A phenylalanine in a loop of RsfS, a ribosomal silencing factor from the Terrabacteria group, lay where the first two helices of an 86-residue minibinder met their target.

The target sequence: MFTRNVYNLNMSKSTILENYARMVTDIASENLGEEIVLLDTGEISLFSEFSILITGQTDRHLESLSQKIMREMKKSGNKIHHKEGSGKTGWILLDYFGLSVHILLDEKRNNYDLESLWSSAKEIVRIH

The starting binder: MLKDEIREIFPEADPEEMIDIFVALEAAYHDARKRDEEEGGLSREELIEIALEYAERQLRRYGPQYADIDRELLRRALEAIFRRQQ

Structure prediction before any mutation:
Amino acid sequence: MFTRNVYNLNMSKSTILENYARMVTDIASENLGEEIVLLDTGEISLFSEFSILITGQTDRHLESLSQKIMREMKKSGNKIHHKEGSGKTGWILLDYFGLSVHILLDEKRNNYDLESLWSSAKEIVRIH
Amino acid sequence: MLKDEIREIFPEADPEEMIDIFVALEAAYHDARKRDEEEGGLSREELIEIALEYAERQLRRYGPQYADIDRELLRRALEAIFRRQQ
């Protein structure tokens, strides 16, 4: 008797999370986020199967982006697990259990150079 | 979950410091794994020491508040990381 293929279930869950990640990139783009990148970090990152980088222009813009993302994700059934940082610190990290969303001022993004850290990751989306 | 375990190791870190810690640990793990790929045969203990030195160096670059970071808390976090990475 063949009940269920665990491999297919894992691919389905990963596909669902990627769809959420793509939704986040769309929200960020629609709300004037810049240099939006979605990376498949599942083979190289300790924490996240997918990682998103978004540049915001001001402390307030970082907060606005984070609030819009959290609202739309919740409407779609994906409640945030944890949030670190703030607009005042110049870096907000949203944790969605395997999806990490980094919203940063340009200064922070350049100084930490996360794309170099994950340079071997597959780039799924890039929006200027 | 690994991030939650790390948060528990650093209960005095504020949310901004937690971001720096996550990034430093990830960079340190990646550096140690790259070294192992190039040299081969590094023990778990050797990888942890390599990563520990790297993480301390990265955090000190991120800000002066990390000059006194507790090395043993970083080691505990790295031990948790390498334990989960079989």
């Amino acid at each position: 008797m063949f009940t269920r293929n665990v491999y297919n279930l894992n691919m389905s869950k990963s596909t669902i999370l990627e769809n959420y990640a793509r939704m986040v990139t769309d929200i960020a783009s629609e709300n004037l986020g810049e240099e939006i990148v979605l990376l498949d970090t599942g083979e190289i990152s300790l924490f996240s199967e997918f990682s998103i980088l978004i540049t915001g222009q001001t402390d307030r813009h970082l907060e606005s982006l984070s609030q819009k993302i959290m609202r739309e994700m919740k409407k779609s059934g994906n409640k945030i697990h944890h949030k670190e940082g703030s607009g005042k610190t110049g870096w907000i990290l949203l944790d969605y259990f395997g999806l990490s969303v980094h919203i940063l001022l340009d200064e922070k993004r350049n100084n930490y150079d996360l794309e170099s850290l994950w340079s071997s990751a597959k780039e799924i989306v890039r929006i200027h | 979950m690994l991030k939650d375990e790390i948060r528990e190791i650093f209960p005095e870190a504020d949310p901004e410091e937690m971001i720096d810690i996550f990034v430093a640990l990830e960079a340190a793990y990646h550096d140690a794994r790259k070294r192992d790929e190039e040299e081969g045969g590094l023990s778990r203990e050797e990888l942890i020491e390599i990563a520990l030195e790297y993480a301390e160096r990265q955090l000190r670059r991120y800000g002066p508040q990390y000059a006194d970071i507790d090395r043993e808390l970083l080691r505990r976090a790295l031990e948790a990381i390498f334990r989960r990475q079989q």

That phenylalanine was F47, and the binder surrounded it with L2, K3, I6, F22 and E26. Binder helix 1 also faced a polar patch on the target's strands, made of H81, H82, E84 and D95. Helix 2 ran across the target's more hydrophobic W91, L93, L114, L117 and W118. Every structure and every verdict on binding here came from prediction, and none was measured. Each step altered the best design so far, which at first was the starting binder.

The first change, D4L, rendered the binder far less sticky toward the target in the prediction. The aspartate in helix 1 had rested against the target's H81 and formed a hydrogen bond with it. Leucine is similar in size, but its side chain cannot make that bond, which may explain why the variant could not be placed reliably on the target.

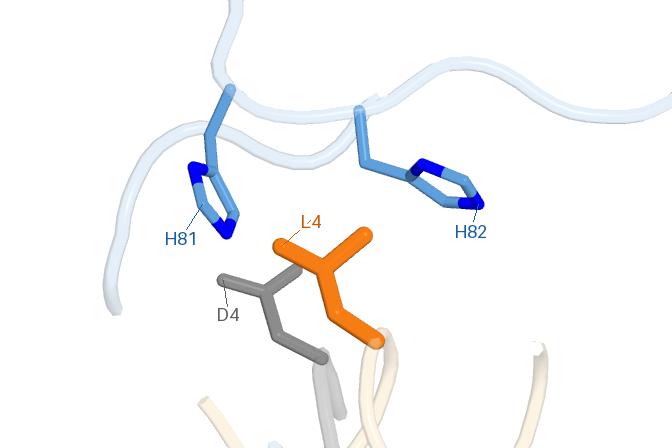
D4L beside the target's H81 and H82, with the old side chain in gray, the new one in orange and target residues in blue. Only one of the repeated predictions is pictured each time, with dashes for its possible hydrogen bonds; a bond that most other predictions lack is treated as absent in the text.

Under the I19A variant, the modelled interaction was strongly disfavoured. From helix 2, the isoleucine had reached the target's E84, W91 and L93, whereas alanine reached only W91. The binder's P15 and D20 also lost packing, although its V23 gained contact with target Y112. A lone methyl group probably left this part of the interface underfilled.

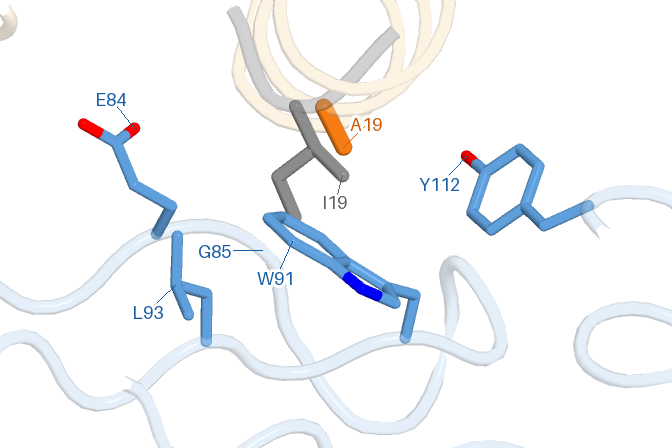
I19A with the target's E84, W91, L93 and Y112.

The next step modified the binder through K3W+V23E, and its predicted affinity fell steeply. In helix 1, K3 had lain against target F47 and hydrogen-bonded to S100, while V23 in helix 2 had nestled against target W91 and L114. No dependable complex emerged. A bulky ring at the first site or a charge at the greasy second one could have been responsible.

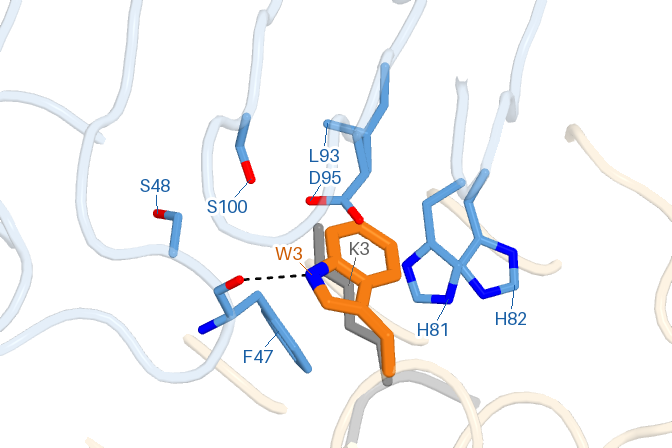
K3W among the target's F47, H82, L93, D95 and S100.

K3Y on its own was predicted to make the binder much less sticky. Tyrosine leaned on the target's H82, giving up the lysine's contacts with F47 and S100. The binder's R7, a helical turn away, lost both its packing against H82 and its salt bridge to target D95, suggesting that the ring had crowded its neighbour.

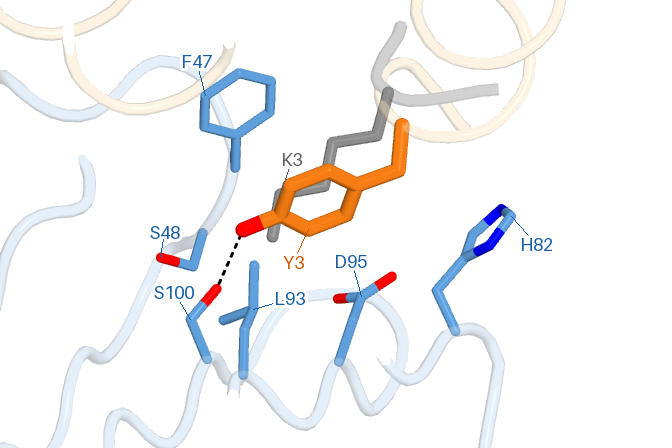
K3Y near the target's F47, H82, D95 and S100.

With I6L+R7N, binding was heavily disfavoured in the calculation. These helix 1 residues had done different jobs: I6 touched target F47, while R7 lay against target H82 and formed salt bridges with E84 and D95. The variant had no trustworthy bound structure. Short, neutral asparagine seemed more disruptive than one branched hydrocarbon replacing another, but this step could not separate them.

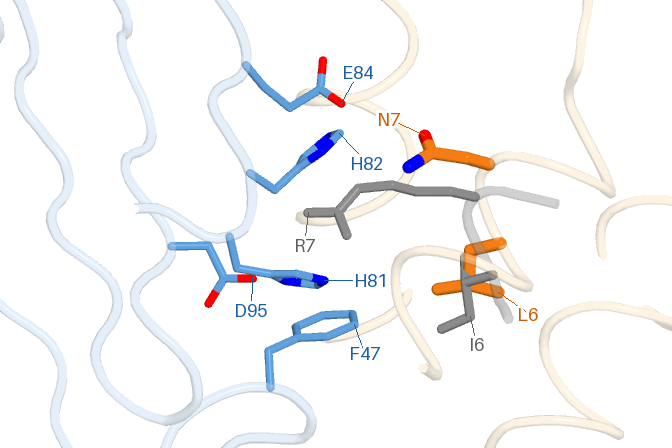
I6L+R7N with the target's F47, H82, E84 and D95.

When the binder was altered through H30F, its computed affinity fell. The histidine in helix 2 had touched target L117, and phenylalanine settled against I44, S45 and W118 instead. Other contacts appeared, including a salt bridge from binder K3 to target D95, while binder E26 lost its packing against L117. This mix of gains and losses did not clearly explain the decline.

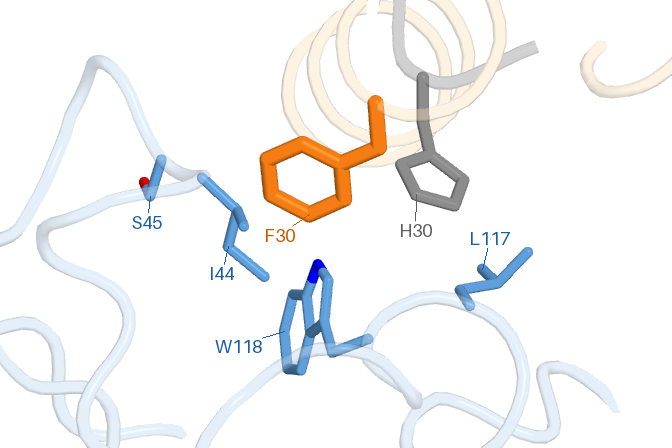
H30F among the target's I44, S45, L117 and W118.

L25K left the modelled binder far less sticky. The leucine in helix 2 had only grazed target L46, yet with lysine there the binder found no convincing position. So slight a contact hardly accounted for that. One possibility is that the leucine helped hold the binder's own helices together, a job poorly suited to a charged side chain.

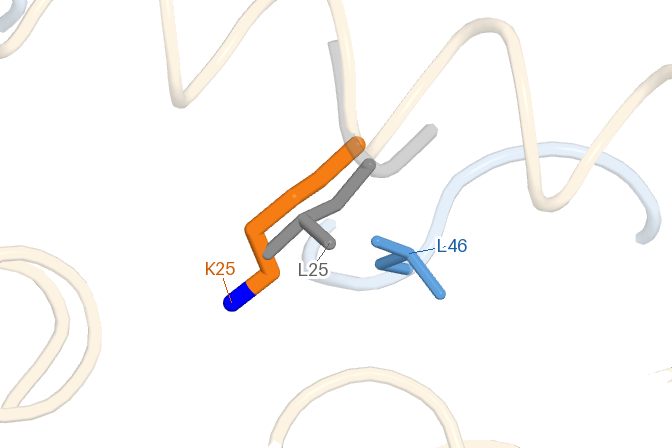
L25K beside the target's L46.

Under R7L, the predicted interaction was strongly disfavoured. Leucine offered no positive charge to replace the arginine's salt bridges with target E84 and D95, and the arrangement of the complex became uncertain. Because this change came alone, it pointed to position 7 itself: a hydrophobic side chain appeared to be a poor partner for the acidic patch.

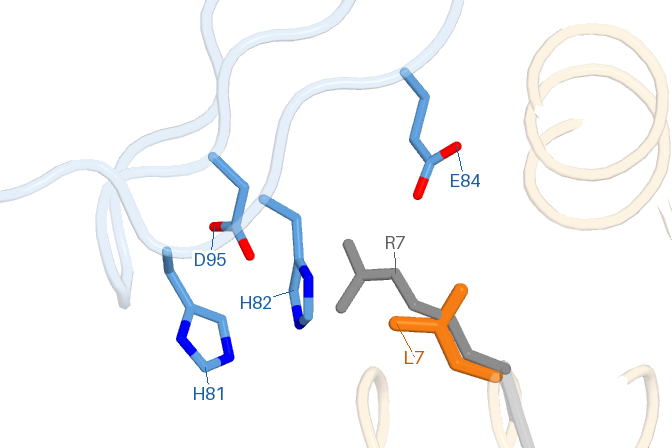
R7L with the target's H81, H82, E84 and D95.

The pair R7Y+R61Q came next, and expected affinity dropped sharply. Tyrosine packed against target H82 and E84 and hydrogen-bonded to the latter, but the arginine's salt bridges were gone, even as binder K3 picked one up with D95. In helix 3, R61 had merely brushed target N111, and glutamine made no lasting contact. The lost charge at position 7 was the likelier cause, though it was not isolated.

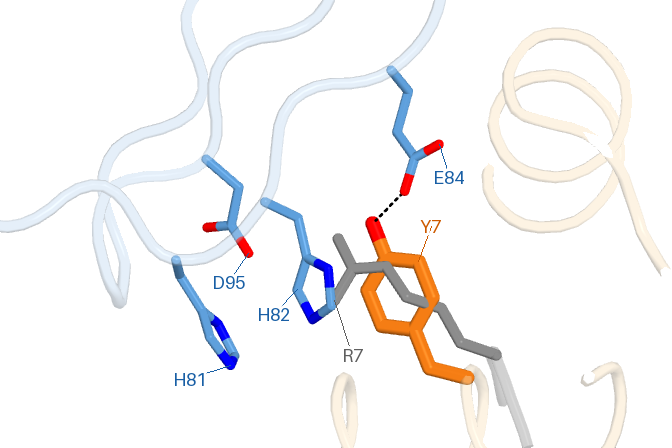
R7Y alongside the target's H81, H82, E84 and D95.

E26F rendered the binder much less sticky in the model. This helix 2 glutamate had hydrogen-bonded to the target's S45, W118 and the backbone of L46, while also packing against them, F47 and L117. With phenylalanine, no credible complex formed. The surroundings looked greasy enough to welcome a ring, but the polar groups among them apparently needed a well-placed hydrogen-bond acceptor.

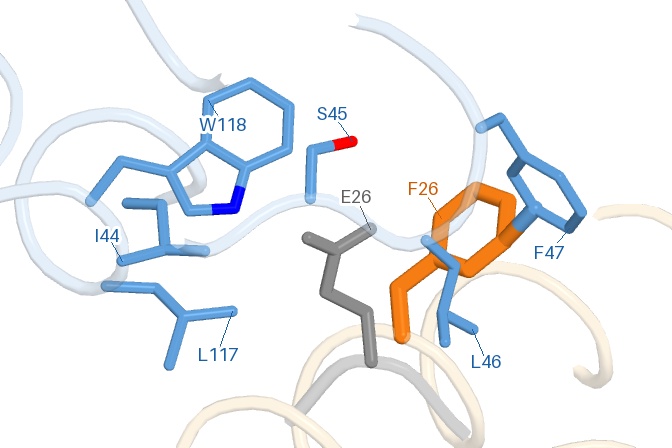
E26F among the target's S45, L46, F47, L117 and W118.

Under the E12D+D31E variant, the computed interaction was favoured, and this became the best design so far. Position 12 sat in a binder loop and position 31 in helix 2, and neither held steady contact with the target before or after. Both changes kept the negative charge, one shortening the side chain and the other lengthening it. The contacts did not explain the gain, and the pair went forward together.

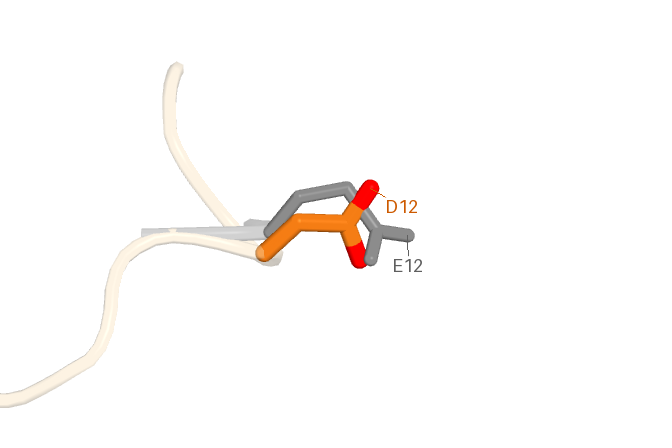
E12D, with no target residue near enough to draw.

That design was then modified through D14E, and its predicted affinity rose. This binder loop residue made no persistent target contact as either aspartate or glutamate. Elsewhere, a salt bridge between binder E16 and target K108 disappeared, hardly an obvious reason for improvement. D14E joined E12D+D31E in the best design so far.

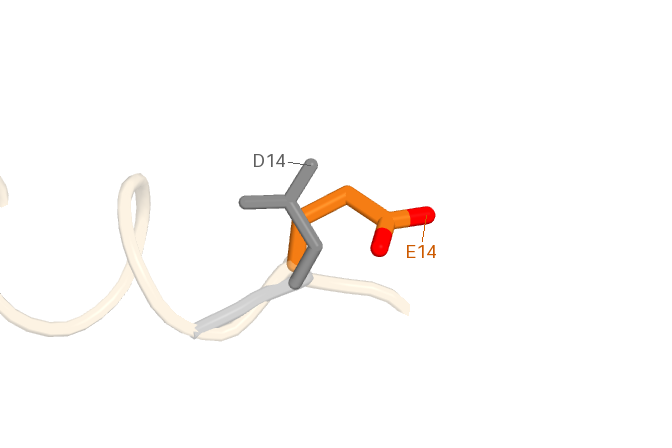
D14E, with no target residue close enough to be shown.

K3Y, tried on this new background, made the binder far less sticky by prediction. This time tyrosine touched target F47 and L93 as well as H82, but it lacked the lysine's hydrogen bond to S100. Once more, binder R7 lost its hold on target H82 and D95. Extra hydrophobic contact seemed a poor exchange for those polar links.

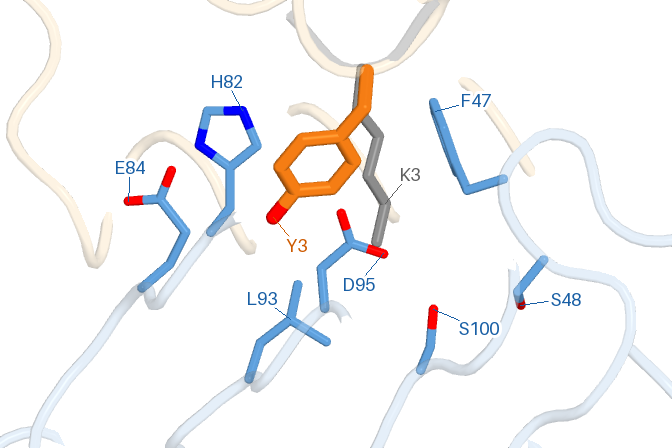
K3Y with the target's F47, H82, L93, D95 and S100.

With E26Y+Q85R, modelled binding was heavily disfavoured. The first change removed the glutamate that bonded to target S45, L46 and W118, and the second put a positive charge in helix 4 where glutamine had rested on target L46. The binder could no longer be positioned with any certainty. Either change might have contributed, but the earlier result with E26F suggested that a ring at position 26 was trouble enough, even one carrying a hydroxyl group.

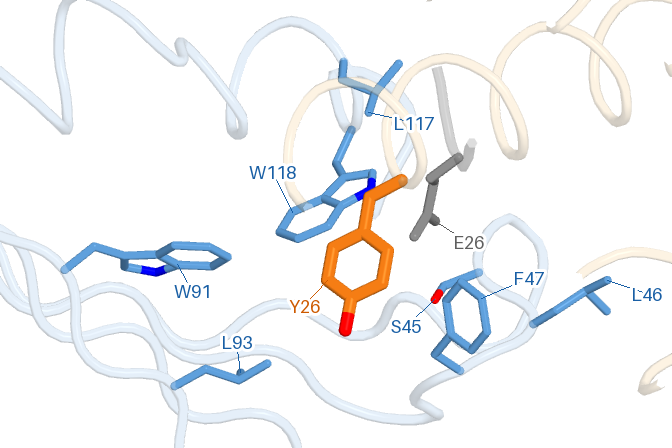
E26Y among the target's S45, L46, F47, L117 and W118.

The binder was next altered through R7K, and its computed affinity fell steeply. In helix 1, lysine kept the salt bridge to target E84 and the packing against H82, even adding a hydrogen bond there, but it did not bridge to D95. Binder K3 also lost its bond to target S100. Positive charge alone appeared insufficient, perhaps because arginine's broad guanidinium group could span both acids where lysine's compact amine could not.

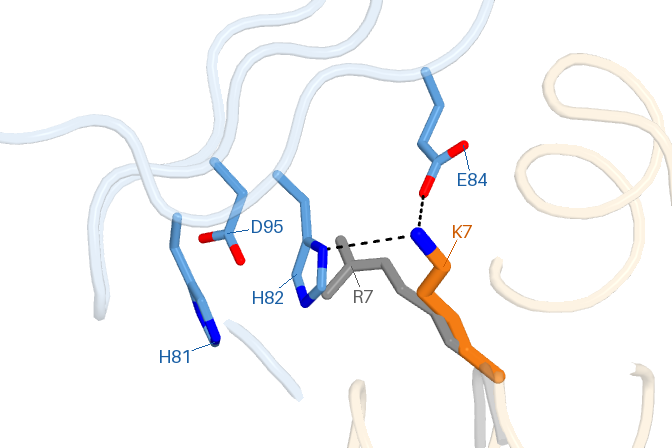
R7K with the target's H81, H82, E84 and D95.

K3R rendered the binder stickier toward the target in the prediction, and it was added to the best design so far. Arginine preserved the lysine's contact with target F47 and its hydrogen bond to S100, while also reaching L93. Next to it in helix 1, binder L2 gained packing against target L46. Unlike tyrosine, arginine left the contacts of binder R7 intact. Its longer, flexible side chain probably filled more of the site without sacrificing the polar links.

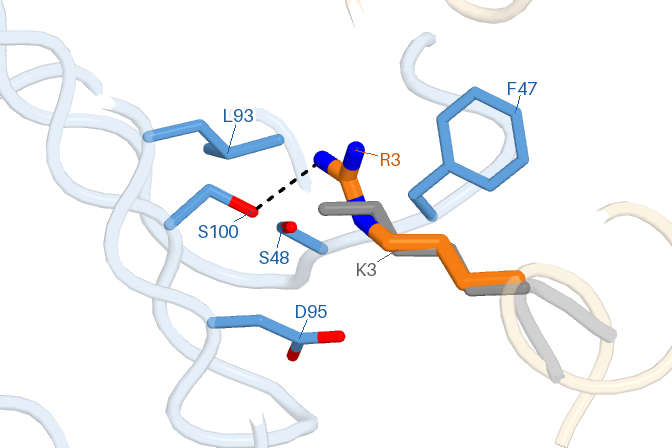
K3R among the target's F47, L93, D95 and S100.

Under the R3F+R7Y variant, the expected interaction was strongly disfavoured. Phenylalanine lay against target F47, L93 and D95 but could not hydrogen-bond to S100. Tyrosine again touched target H82 and bonded to E84, with no salt bridge to either acid. Even the disappearance of a close approach between like charges, binder D4 and target D95, did not compensate. Together, the changes took two positive charges from the face of helix 1 that met the acidic patch, a plausible reason for the loss.

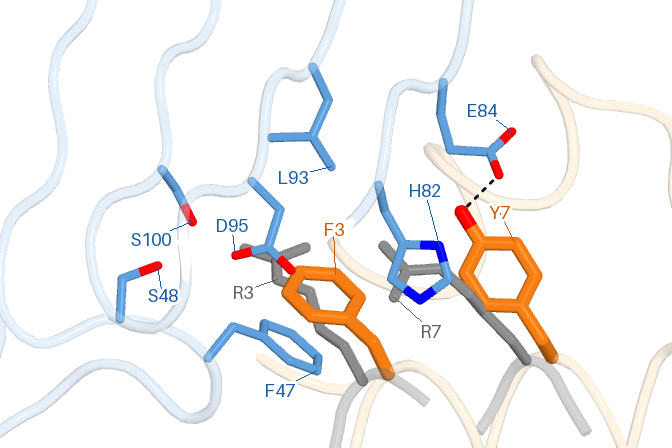
R3F+R7Y with the target's F47, H82, E84, L93, D95 and S100.

The best design overall carried K3R+E12D+D14E+D31E. It was predicted to bind far better than the starting binder, and its interface was modelled with confidence. Of its four changes, only K3R made steady contact with the target.

The final binder: MLRDEIREIFPDAEPEEMIDIFVALEAAYHEARKRDEEEGGLSREELIEIALEYAERQLRRYGPQYADIDRELLRRALEAIFRRQQ

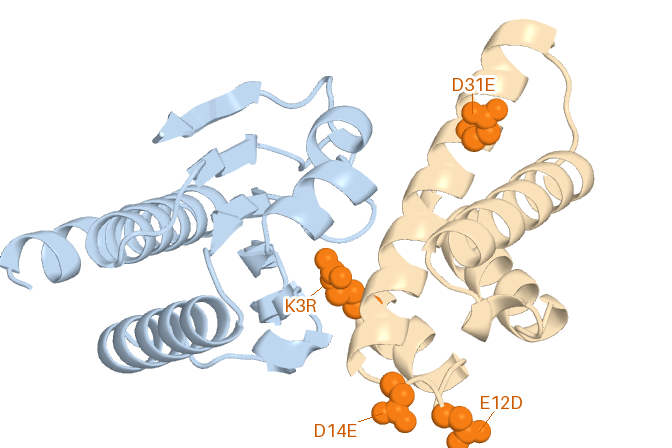
The whole final complex, with the target in pale blue, the binder in pale orange and the side chains that differ from the start as orange spheres.

Against this target, the predictions favoured a binder that met the polar patch with well-matched charged side chains on helix 1. Position 7 did best as arginine, bridging target E84 and D95, and even lysine was a poor substitute. Position 3 also did best as arginine, which combined packing against target F47 and L93 with a hydrogen bond to S100. At position 4, an aspartate bonded to target H81 was much preferred to leucine.

On helix 2, the predictions favoured glutamate at position 26, hydrogen-bonded to target S45, W118 and the backbone of L46, and a hydrophobic side chain at position 19 large enough to reach both W91 and L93. They also supported keeping binder L25 and H30, and probably V23, although that was changed only in a pair. The main things to avoid were aromatic rings at binder positions 3, 7, 26 and 30, leucine in place of the charged contacts, and new charges at hydrophobic sites. Swaps between aspartate and glutamate away from the interface also helped in the models, for reasons the contacts did not reveal.